# Mutating a minibinder against a DUF317 protein

The target was a DUF317 domain-containing protein from Betaproteobacteria.

Target sequence: MLDAVRRWLTWGGALPNWEDFVAWARDHQWTLKRTIAHDGWAMDHNPAHAGWRIEWGPAQRSFMSSHEFRIRFEVAQNSDVQALVLDRPLLARLDHEVYAQFTDNVQTRLDEETPEEMRWLAMHAKLSPNQMGVPLRDRYGAISNDAAWVSHWLAGPIADALKQRAEAMPIEAVSAEPFILRLSRGQVVIRQAAATPRAHVLETCIAVAEAVDAALRKTA

Starting binder: MPLGFEDLKKAGLTPEELFKDPEKSAEILKEYFKKIDPNAKVSYKKYKNKNVVPLEFNGFVYYFIRKEYEGKTAYNVLVEPKEKD

Folding the sequences together gives this model.
């Protein structure tokens, strides 16, 4: 109580854990700035990750919590692949939500403002347990318009990074604050729900992003 | 008005018939809409997922989707502009 009140008074509404992230960004060679709306921050201009952008701020998807980390980067890979890789509790929740919009032989229409992830959950097949593989199938699911490509993609260094994330993040935590990765048109977007930003959570997401980037460069 | 399952019904089609024989269903729809608009264009676009039937209609692609959940069959439609210059 007293420390929280003192923190609020000292920073006058400073972003949570701001000084920790100032130090972390410097130590990892990121340029950190507050967003224009002053409700989050962004990191970029890392020499080892040209063109990457990392953000923390209000969620841009209704299925994420109040706030999220976002990692965005371009990859030189097949632009026709559309894929999601996500925590199983989120997959289960979204699959149910999509189904709730379906009817038993009664006609319906989806409006075109439905988020891409929800449209893809309706349109694309889920990867089978065999296609996900043993290290991933108990904690993650995936959907894609090209399941074979994604299955091969998930079999490499990405599997190790996702397994390490799963070991760091208890299932109860990911039920409340889930992870989703989206690949579309040569762009990767990782979202991790995070009401309070913490460096070790961001580090797990960066490790996944690095593994994805490395894997997609090898298949280019 | 967007194309949907109500238009299938007006053309004398059921959702089951659409997914059983999408090509034939598209021809039935084409003939139905020609009675309303002689310039109507309806065509079936083959798709990898057998639970999805894409129909091109007047510059848009309508993805008719079938999903089975707990022994029940349910349907929906997604729409997007046709990908062209």
């Amino acid at each position: 109580m007293l420390d929280a009140v003192r923190r609020w008074l000292t920073w006058g509404g400073a972003l949570p854990n701001w000084e920790d992230f100032v130090a972390w960004a410097r130590d990892h060679q990121w340029t950190l700035k507050r967003t224009i709306a002053h409700d989050g921050w962004a990191m970029d201009h890392n020499p080892a990750h040209a063109g990457w952008r990392i953000e923390w701020g209000p969620a841009q998807r209704s299925f994420m919590s109040s706030h999220e980390f976002r990692i965005r980067f371009e990859v030189a890979q097949n632009s026709d692949v559309q894929a999601l890789v996500l925590d199983r509790p989120l997959l289960a929740r979204l699959d149910h939500e999509v189904y709730a919009q379906f009817t038993d032989n009664v006609q319906t229409r989806l409006d075109e403002e439905t988020p891409e992830e929800m449209r893809w959950l309706a349109m694309h097949a889920k990867l089978s347990p065999n296609q996900m593989g043993v290290p991933l199938r108990d904690r993650y699911g995936a959907i894609s318009n090209d399941a074979a490509w994604v299955s091969h993609w998930l079999a490499g260094p990405i599997a190790d990074a996702l397994k390490q994330r799963a070991e760091a993040m208890p299932i109860e935590a990911v039920s409340a604050e889930p992870f989703i990765l989206r690949l579309s048109r040569g762009q990767v977007v990782i979202r991790q729900a995070a009401a309070t930003p913490r460096a070790h959570v961001l580090e797990t997401c960066i490790a996944v992003a690095e593994a994805v980037d490395a894997a997609l460069r090898k298949t280019a | 008005m967007p194309l949907g399952f109500e238009d299938l019904k007006k053309a004398g089609l059921t959702p089951e018939e659409l997914f059983k024989d999408p090509e034939k269903s598209a021809e039935i729809l084409k003939e139905y809409f020609k009675k309303i608009d002689p310039n109507a264009k309806v065509s079936y676009k083959k798709y990898k997922n057998k639970n999805v039937v894409p129909l091109e209609f007047n510059g848009f692609v309508y993805y008719f989707i079938r999903k089975e959940y707990e022994g029940k069959t349910a349907y929906n439609v997604l729409v997007e502009p046709k990908e062209k210059d």

All structures and binding outcomes here were computed, not measured.

## Candidate 1: Val79Thr

Val79, on the binder's fourth strand, grazed the target's Leu110 and Glu112. When it became threonine, predicted binding stayed about the same, so the parent sequence was kept. The new complex could not be modelled reliably, leaving the role of the added hydroxyl unknown.

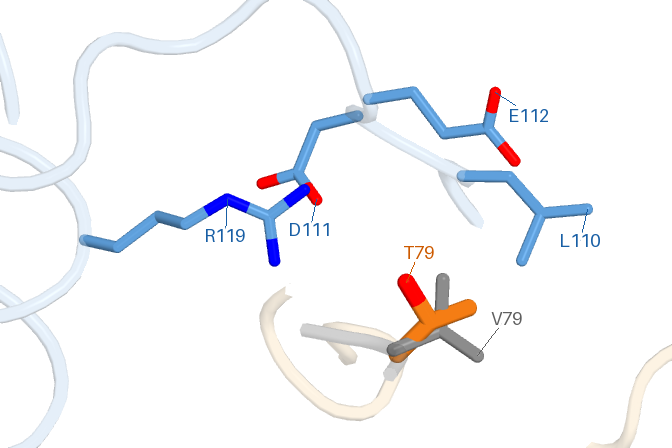
Val79Thr near target Leu110 and Glu112, with the old side chain gray, the new one orange and target residues blue. Throughout, dashed lines are the polar contacts of just the one model drawn; the text goes by what most predictions agree on, which may be fewer bonds.

## Candidate 2: Lys9Leu, Thr73Tyr and Val77Tyr

Lys9, in the binder's first helix, had no consistent target contact. On the fourth strand, Thr73 brushed target Asp104, and Val77 brushed Thr108 and Arg109. With these mutations, predicted binding weakened, and they were dropped. No dependable pose emerged, and no single mutation could be blamed.

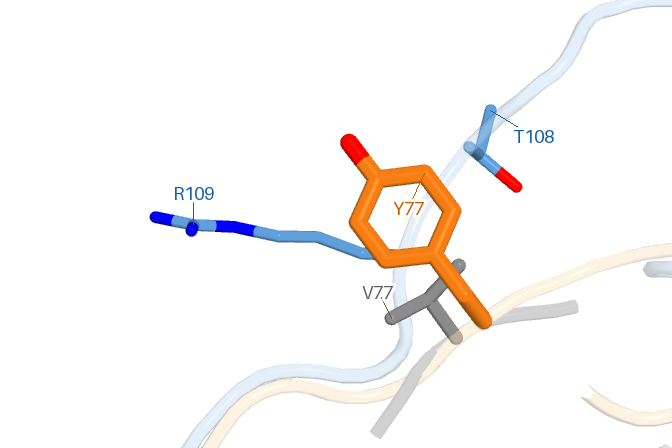
Val77Tyr beside target Thr108 and Arg109.

## Candidate 3: Leu78Tyr

Leu78, also on the fourth strand, rested against the target's helical residues Arg119 and Met123. With tyrosine there, predicted affinity rose, and this became the parent sequence. The ring met target Thr114, Arg119 and Ala122. Its broad face probably covered this partly polar patch better than leucine had.

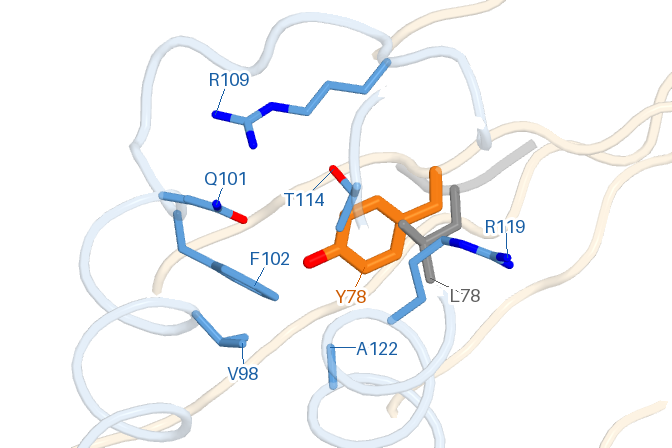
Leu78Tyr among target residues including Thr114, Arg119 and Ala122.

## Candidate 4: Pro2Lys

Pro2, at the binder's N-terminus, had no lasting hold on the target. When lysine replaced it, modelled binding was essentially unchanged, and the parent sequence stayed. Lys2 lay against target Leu110 and formed a salt bridge with Glu112, while binder Phe5 picked up target Thr108. Water competes for exposed charges, which may explain the lack of benefit.

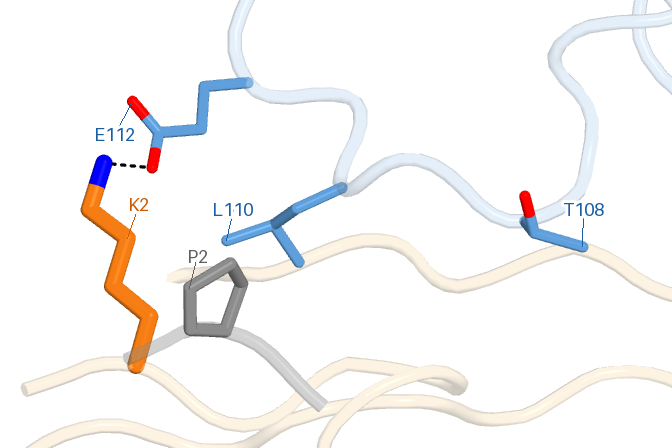
Pro2Lys near target Leu110 and Glu112.

## Candidate 5: Asn76Gln

Asn76, midway along the fourth strand, sat against target Phe102. With glutamine, predicted binding weakened, and the mutation was discarded. The pose was uncertain, but since glutamine keeps the amide and adds a carbon, the site may have had little room for extra length.

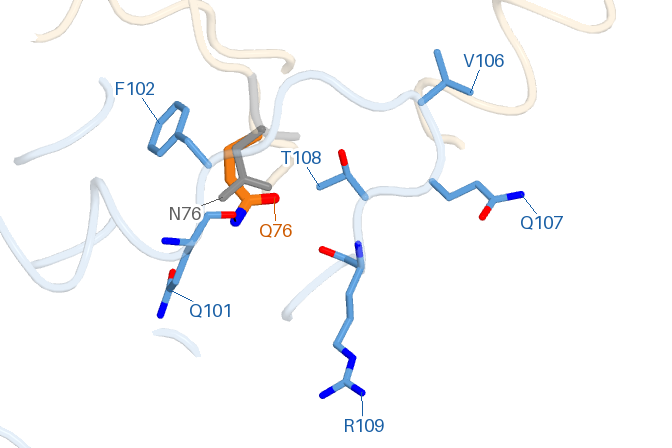
Asn76Gln near target Gln101 and Phe102.

## Candidate 6: Tyr47Phe and Ala74Tyr

Tyr47, in a binder loop, skimmed target Met123 and His124, while Ala74 on the fourth strand touched Phe102. With both mutations, computed affinity rose, and both were carried forward. Phe47 settled onto target Met123 and His124, and Tyr74 spread across Phe102, Thr103 and Asp104. Binder Lys67 also reached target Ala122. Either ring could have helped by burying more surface.

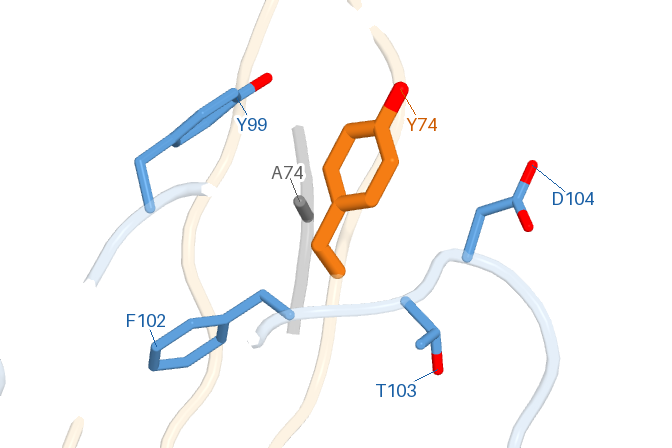
Ala74Tyr beside target Phe102, Thr103 and Asp104.

## Candidate 7: Tyr78Leu

In the parent sequence, Tyr78 now hydrogen-bonded to target Gln101 and contacted Asp111, Thr114, Arg119 and Ala122. When leucine was restored, predicted binding weakened sharply, so tyrosine stayed. No reliable pose was found. Leucine has neither the ring nor the hydroxyl, and the result supported the earlier evidence for tyrosine here.

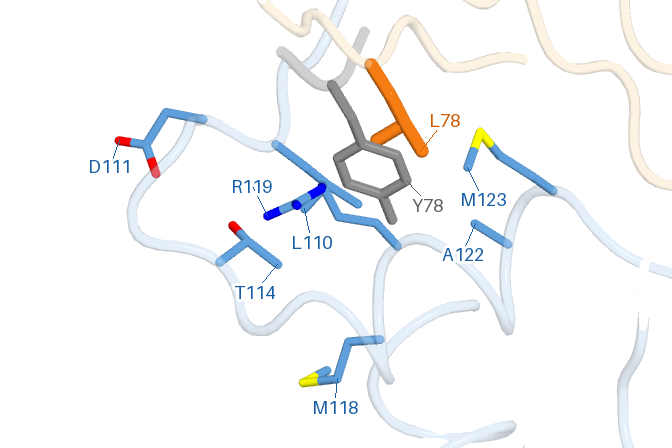
Tyr78Leu near target Asp111, Thr114, Arg119 and Ala122.

## Candidate 8: Phe33Tyr, Val52Ile and Tyr74Val

Phe33, in the binder's third helix, made no regular target contact. Val52 on the second strand touched target Met123, and Tyr74 covered Phe102, Thr103 and Asp104. With these three mutations, expected binding became far weaker, and they were rejected. The binder could not be placed with confidence. Losing the ring at 74 was a plausible cause, but so was crowding at 52 or a disturbance at 33.

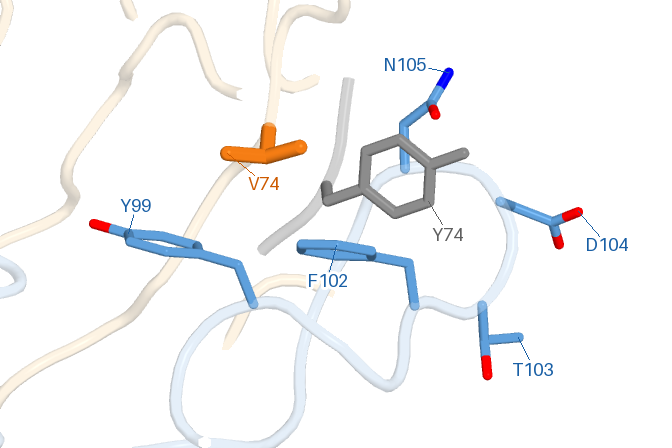
Tyr74Val beside target Phe102, Thr103 and Asp104.

## Candidate 9: Asn49Trp

The binder's loop residue Asn49 hydrogen-bonded to the backbone of target Met123. With tryptophan, predicted affinity fell, and asparagine was retained. Trp49 leaned on target Ala125, but the hydrogen bond was gone and binder Phe47 lost Met123. The bulky ring seemed to have traded a specific polar contact for a less useful nonpolar one.

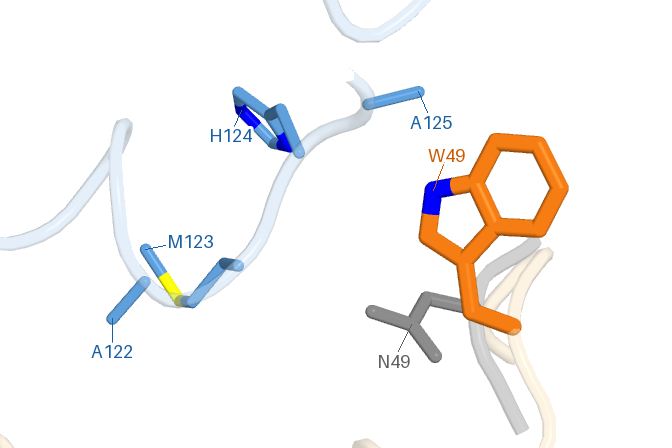
Asn49Trp near target Met123 and Ala125.

## Candidate 10: Phe5Ile

Phe5, in the first helix, lay against target Val106 and Thr108. When it became isoleucine, predicted binding strengthened, giving a new parent sequence. Ile5 only grazed target Gln107. Binder Tyr69 gained target Phe102, but Tyr74 lost Asp104 and Tyr75 lost its backbone hydrogen bond to Thr103. These contacts did not explain the gain.

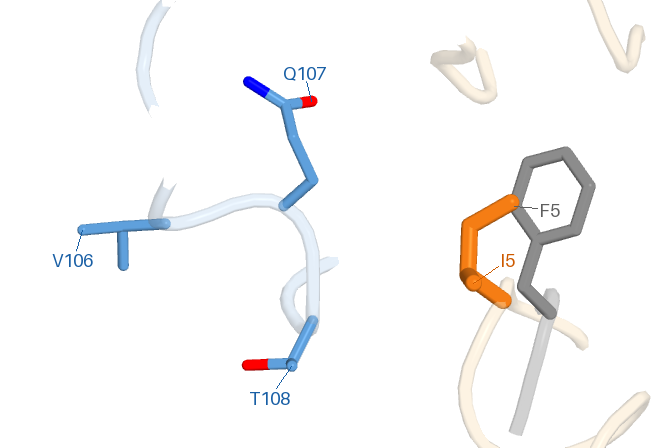
Phe5Ile near target Val106, Gln107 and Thr108.

## Candidate 11: Tyr63Asp, Tyr69Phe and Val77Ile

On the binder's third strand, Tyr63 touched target Met123, and Tyr69 touched Tyr99, Phe102 and Thr103. Val77 rested on target Leu110. With the three mutations, modelled binding weakened, and none was kept.

Asp63 still met target Met123, Phe69 lost Thr103, and Ile77 contacted Thr108 and formed backbone hydrogen bonds with Gln107 and Arg109. Binder Lys67 exchanged target Ala122 for Val98, and Val79 lost Glu112. A charge against methionine may have been costly, though it was not tested alone here.

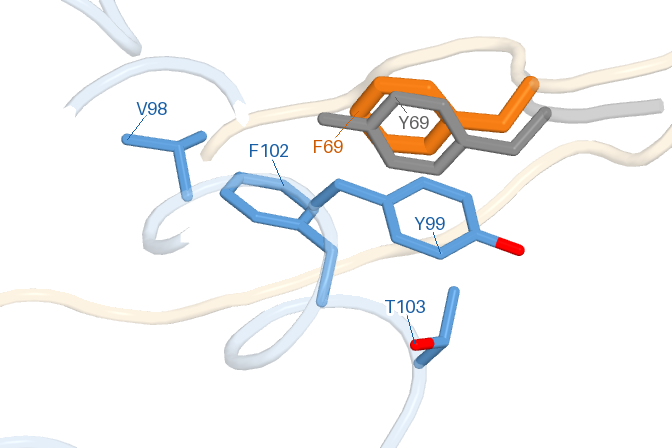
Tyr69Phe beside target Tyr99, Phe102 and Thr103.

## Candidate 12: Tyr78Gly

Binder Tyr78 hydrogen-bonded to target Gln101 and nestled among Phe102, Thr114, Arg119 and Ala122. With glycine, predicted affinity fell steeply, and the parent sequence stood. There was no trustworthy pose. Removing the side chain probably emptied the site, and glycine's flexibility may also have loosened the strand.

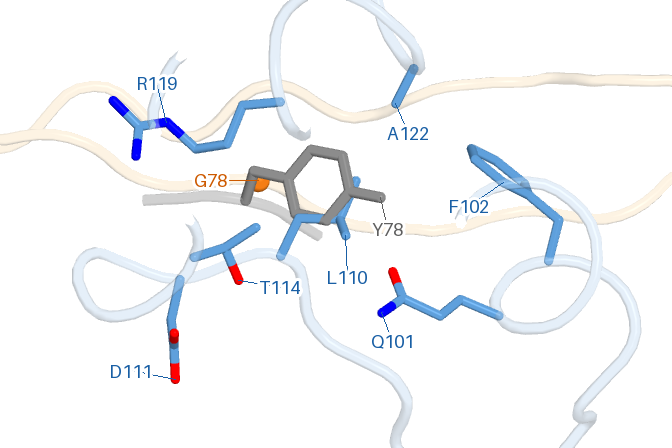
Tyr78Gly among target Gln101, Phe102, Thr114, Arg119 and Ala122.

## Candidate 13: Pro2Lys, Ile5Phe and Pro15Ala

Pro2 now touched target Leu110, Ile5 brushed Gln107, and Pro15 in the binder's second helix had no stable contact. When all three were mutated, predicted binding strengthened, and this candidate became the parent sequence.

Lys2 again met target Leu110 and paired with Glu112. Phe5 contacted Asn105 and Thr108, and Ala15 also reached Asn105. Binder Tyr75 regained its backbone bond to target Thr103 and touched Asp104, while Lys67 left Ala122 for Tyr99, which Tyr69 released.

The binder seemed to have resettled along this target loop. Lys2 alone had been neutral and isoleucine had previously beaten phenylalanine, so Ala15 or the combination may have mattered, but neither explanation was established.

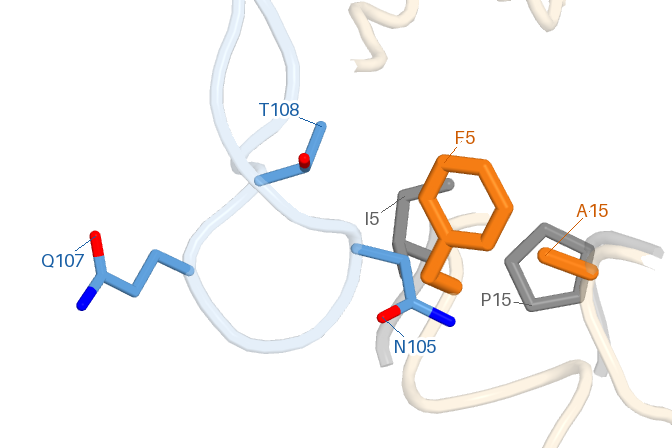
Ile5Phe and Pro15Ala near target Asn105, Gln107 and Thr108.

## Candidate 14: Lys48His

Lys48, in a binder loop, hydrogen-bonded to the backbone of target Asn145. With histidine, computed binding held roughly steady, and lysine stayed. His48 hydrogen-bonded to target His124 and touched both it and Asn145, while binder Phe47 lost His124. The gains and losses apparently cancelled.

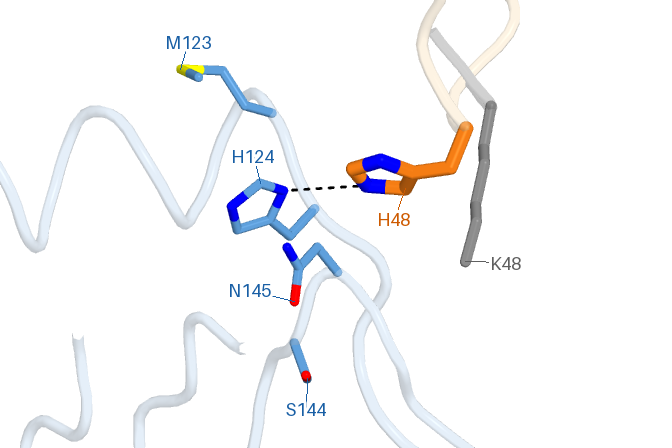
Lys48His near target His124 and Asn145.

## Candidate 15: Asn76Glu

Binder Asn76 still sat against target Phe102. With glutamate, predicted affinity dropped a long way, and the mutation was set aside. No convincing pose remained. Like glutamine, glutamate may have been too long, and burying its charge beside an aromatic ring could have added a further penalty.

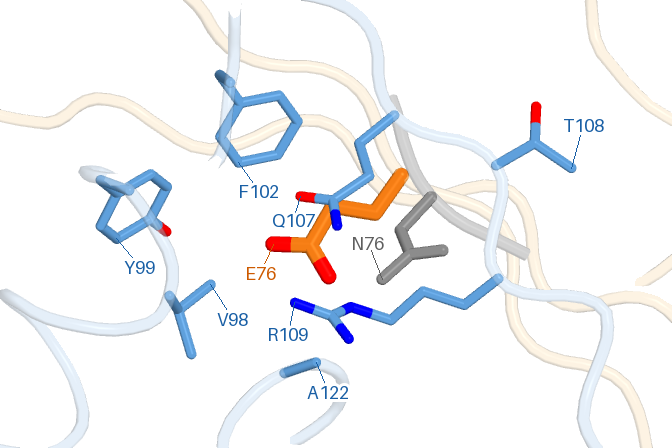
Asn76Glu near target Phe102 and Arg109.

## Candidate 16: Tyr63Arg

Binder Tyr63 lay against target Met123. When arginine took its place, predicted binding weakened greatly, so the parent sequence was kept. Arg63 still touched Met123, but binder Phe5 and Ala15 lost target Asn105. Binder Lys67 left target Tyr99 for the backbone of Ala122, and Tyr69 gained Tyr99 and Phe102. A charged side chain probably suited the nonpolar methionine less well than a ring.

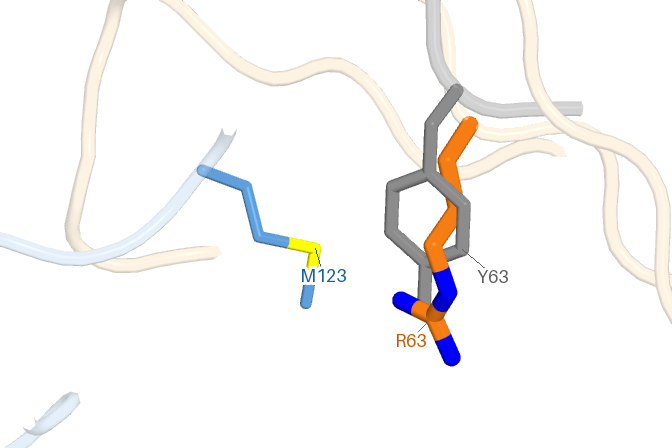
Tyr63Arg beside target Met123.

## Candidate 17: Lys48Leu, Tyr63Asp and Thr73Ile

Binder Lys48 hydrogen-bonded to target Asn145, Tyr63 touched Met123, and Thr73 skimmed Asp104. With these mutations, modelled binding became much weaker, and all were dropped.

Leu48 merely brushed target Asn145, Asp63 stayed against Met123, and Ile73 grazed Gln107. Binder Phe5 and Ala15 again lost target Asn105, while Lys67 moved to Ala122 and Tyr69 took over Tyr99. The resemblance to Tyr63Arg suggested that charge at 63 was a problem, although the lost hydrogen bond at 48 could also have contributed.

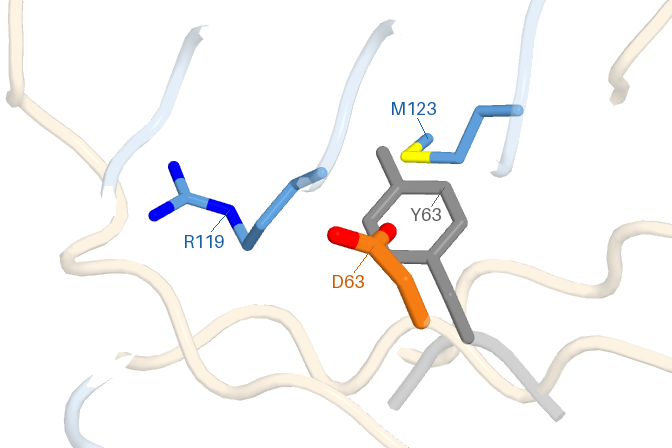
Tyr63Asp near target Arg119 and Met123.

## Candidate 18: Leu3Val, Arg66Val and Tyr78Asp

Leu3, near the binder's N-terminus, lightly touched target Leu110, and Arg66 on the third strand brushed Phe102. Tyr78 contacted target Asp111, Thr114 and Arg119. With the three mutations, predicted affinity fell sharply, and the parent sequence remained. The pose was unresolved. Tyr78Asp was the likeliest cause, since two other replacements of that ring had fared badly, but it was not isolated.

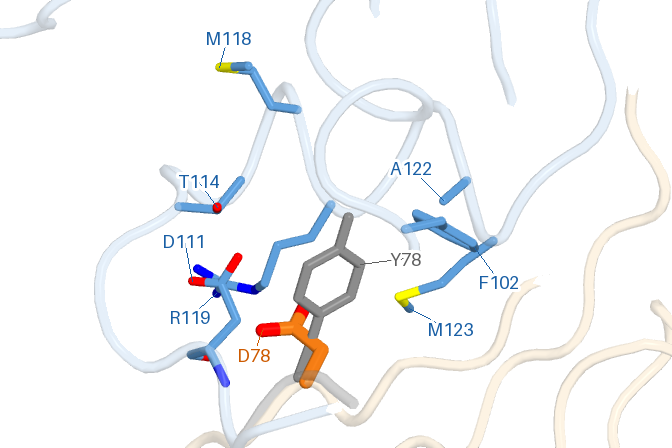
Tyr78Asp, laid onto the parent sequence's pose, near target Asp111, Thr114 and Arg119.

## The resulting design

Candidate 13 was the best overall, with a confidently modelled interface and far stronger predicted binding than the starting binder. It carried Pro2Lys, Pro15Ala, Tyr47Phe, Ala74Tyr and Leu78Tyr, with position 5 back at phenylalanine.

Final binder: MKLGFEDLKKAGLTAEELFKDPEKSAEILKEYFKKIDPNAKVSYKKFKNKNVVPLEFNGFVYYFIRKEYEGKTYYNVYVEPKEKD

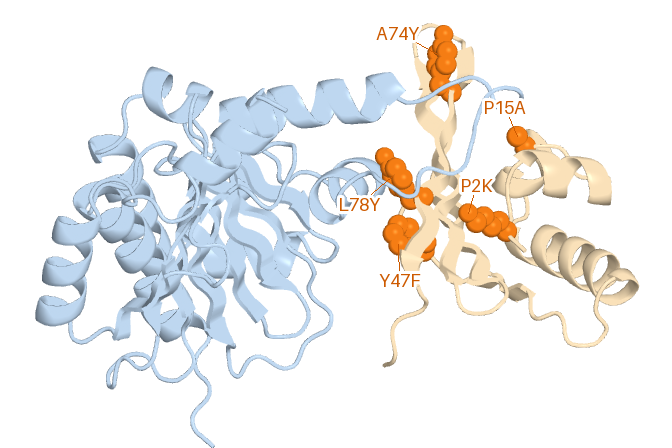
The final complex, with the target pale blue, the binder pale orange and side chains that differ from the start as orange spheres.

## What this target wants

The predictions favored a binder whose fourth strand ran along the target's loop, with backbone hydrogen bonds from Tyr75 to target Thr103 and from Val77 to target Asp111. The clearest side-chain preference was tyrosine at binder position 78, against target Asp111, Thr114 and Arg119. Target Phe102 was covered by binder Ile65, Lys67, Tyr74 and Asn76, and position 76 did best with its short, neutral amide.

Around target Met123, the models favored nonpolar and aromatic cover from binder Phe47, Val52, Tyr63 and Ile65, with Asn49 bonding to the target backbone. The evidence for Phe47 and Tyr74 came only from combined mutations. Salt bridges joined binder Lys2, Glu80 and Glu83 to target Glu112, Arg119 and Arg185, respectively, though adding the first alone brought no predicted gain.

The predictions argued against smaller residues at binder position 78, longer ones at 76, charge at 63 and a bulky ring at 49.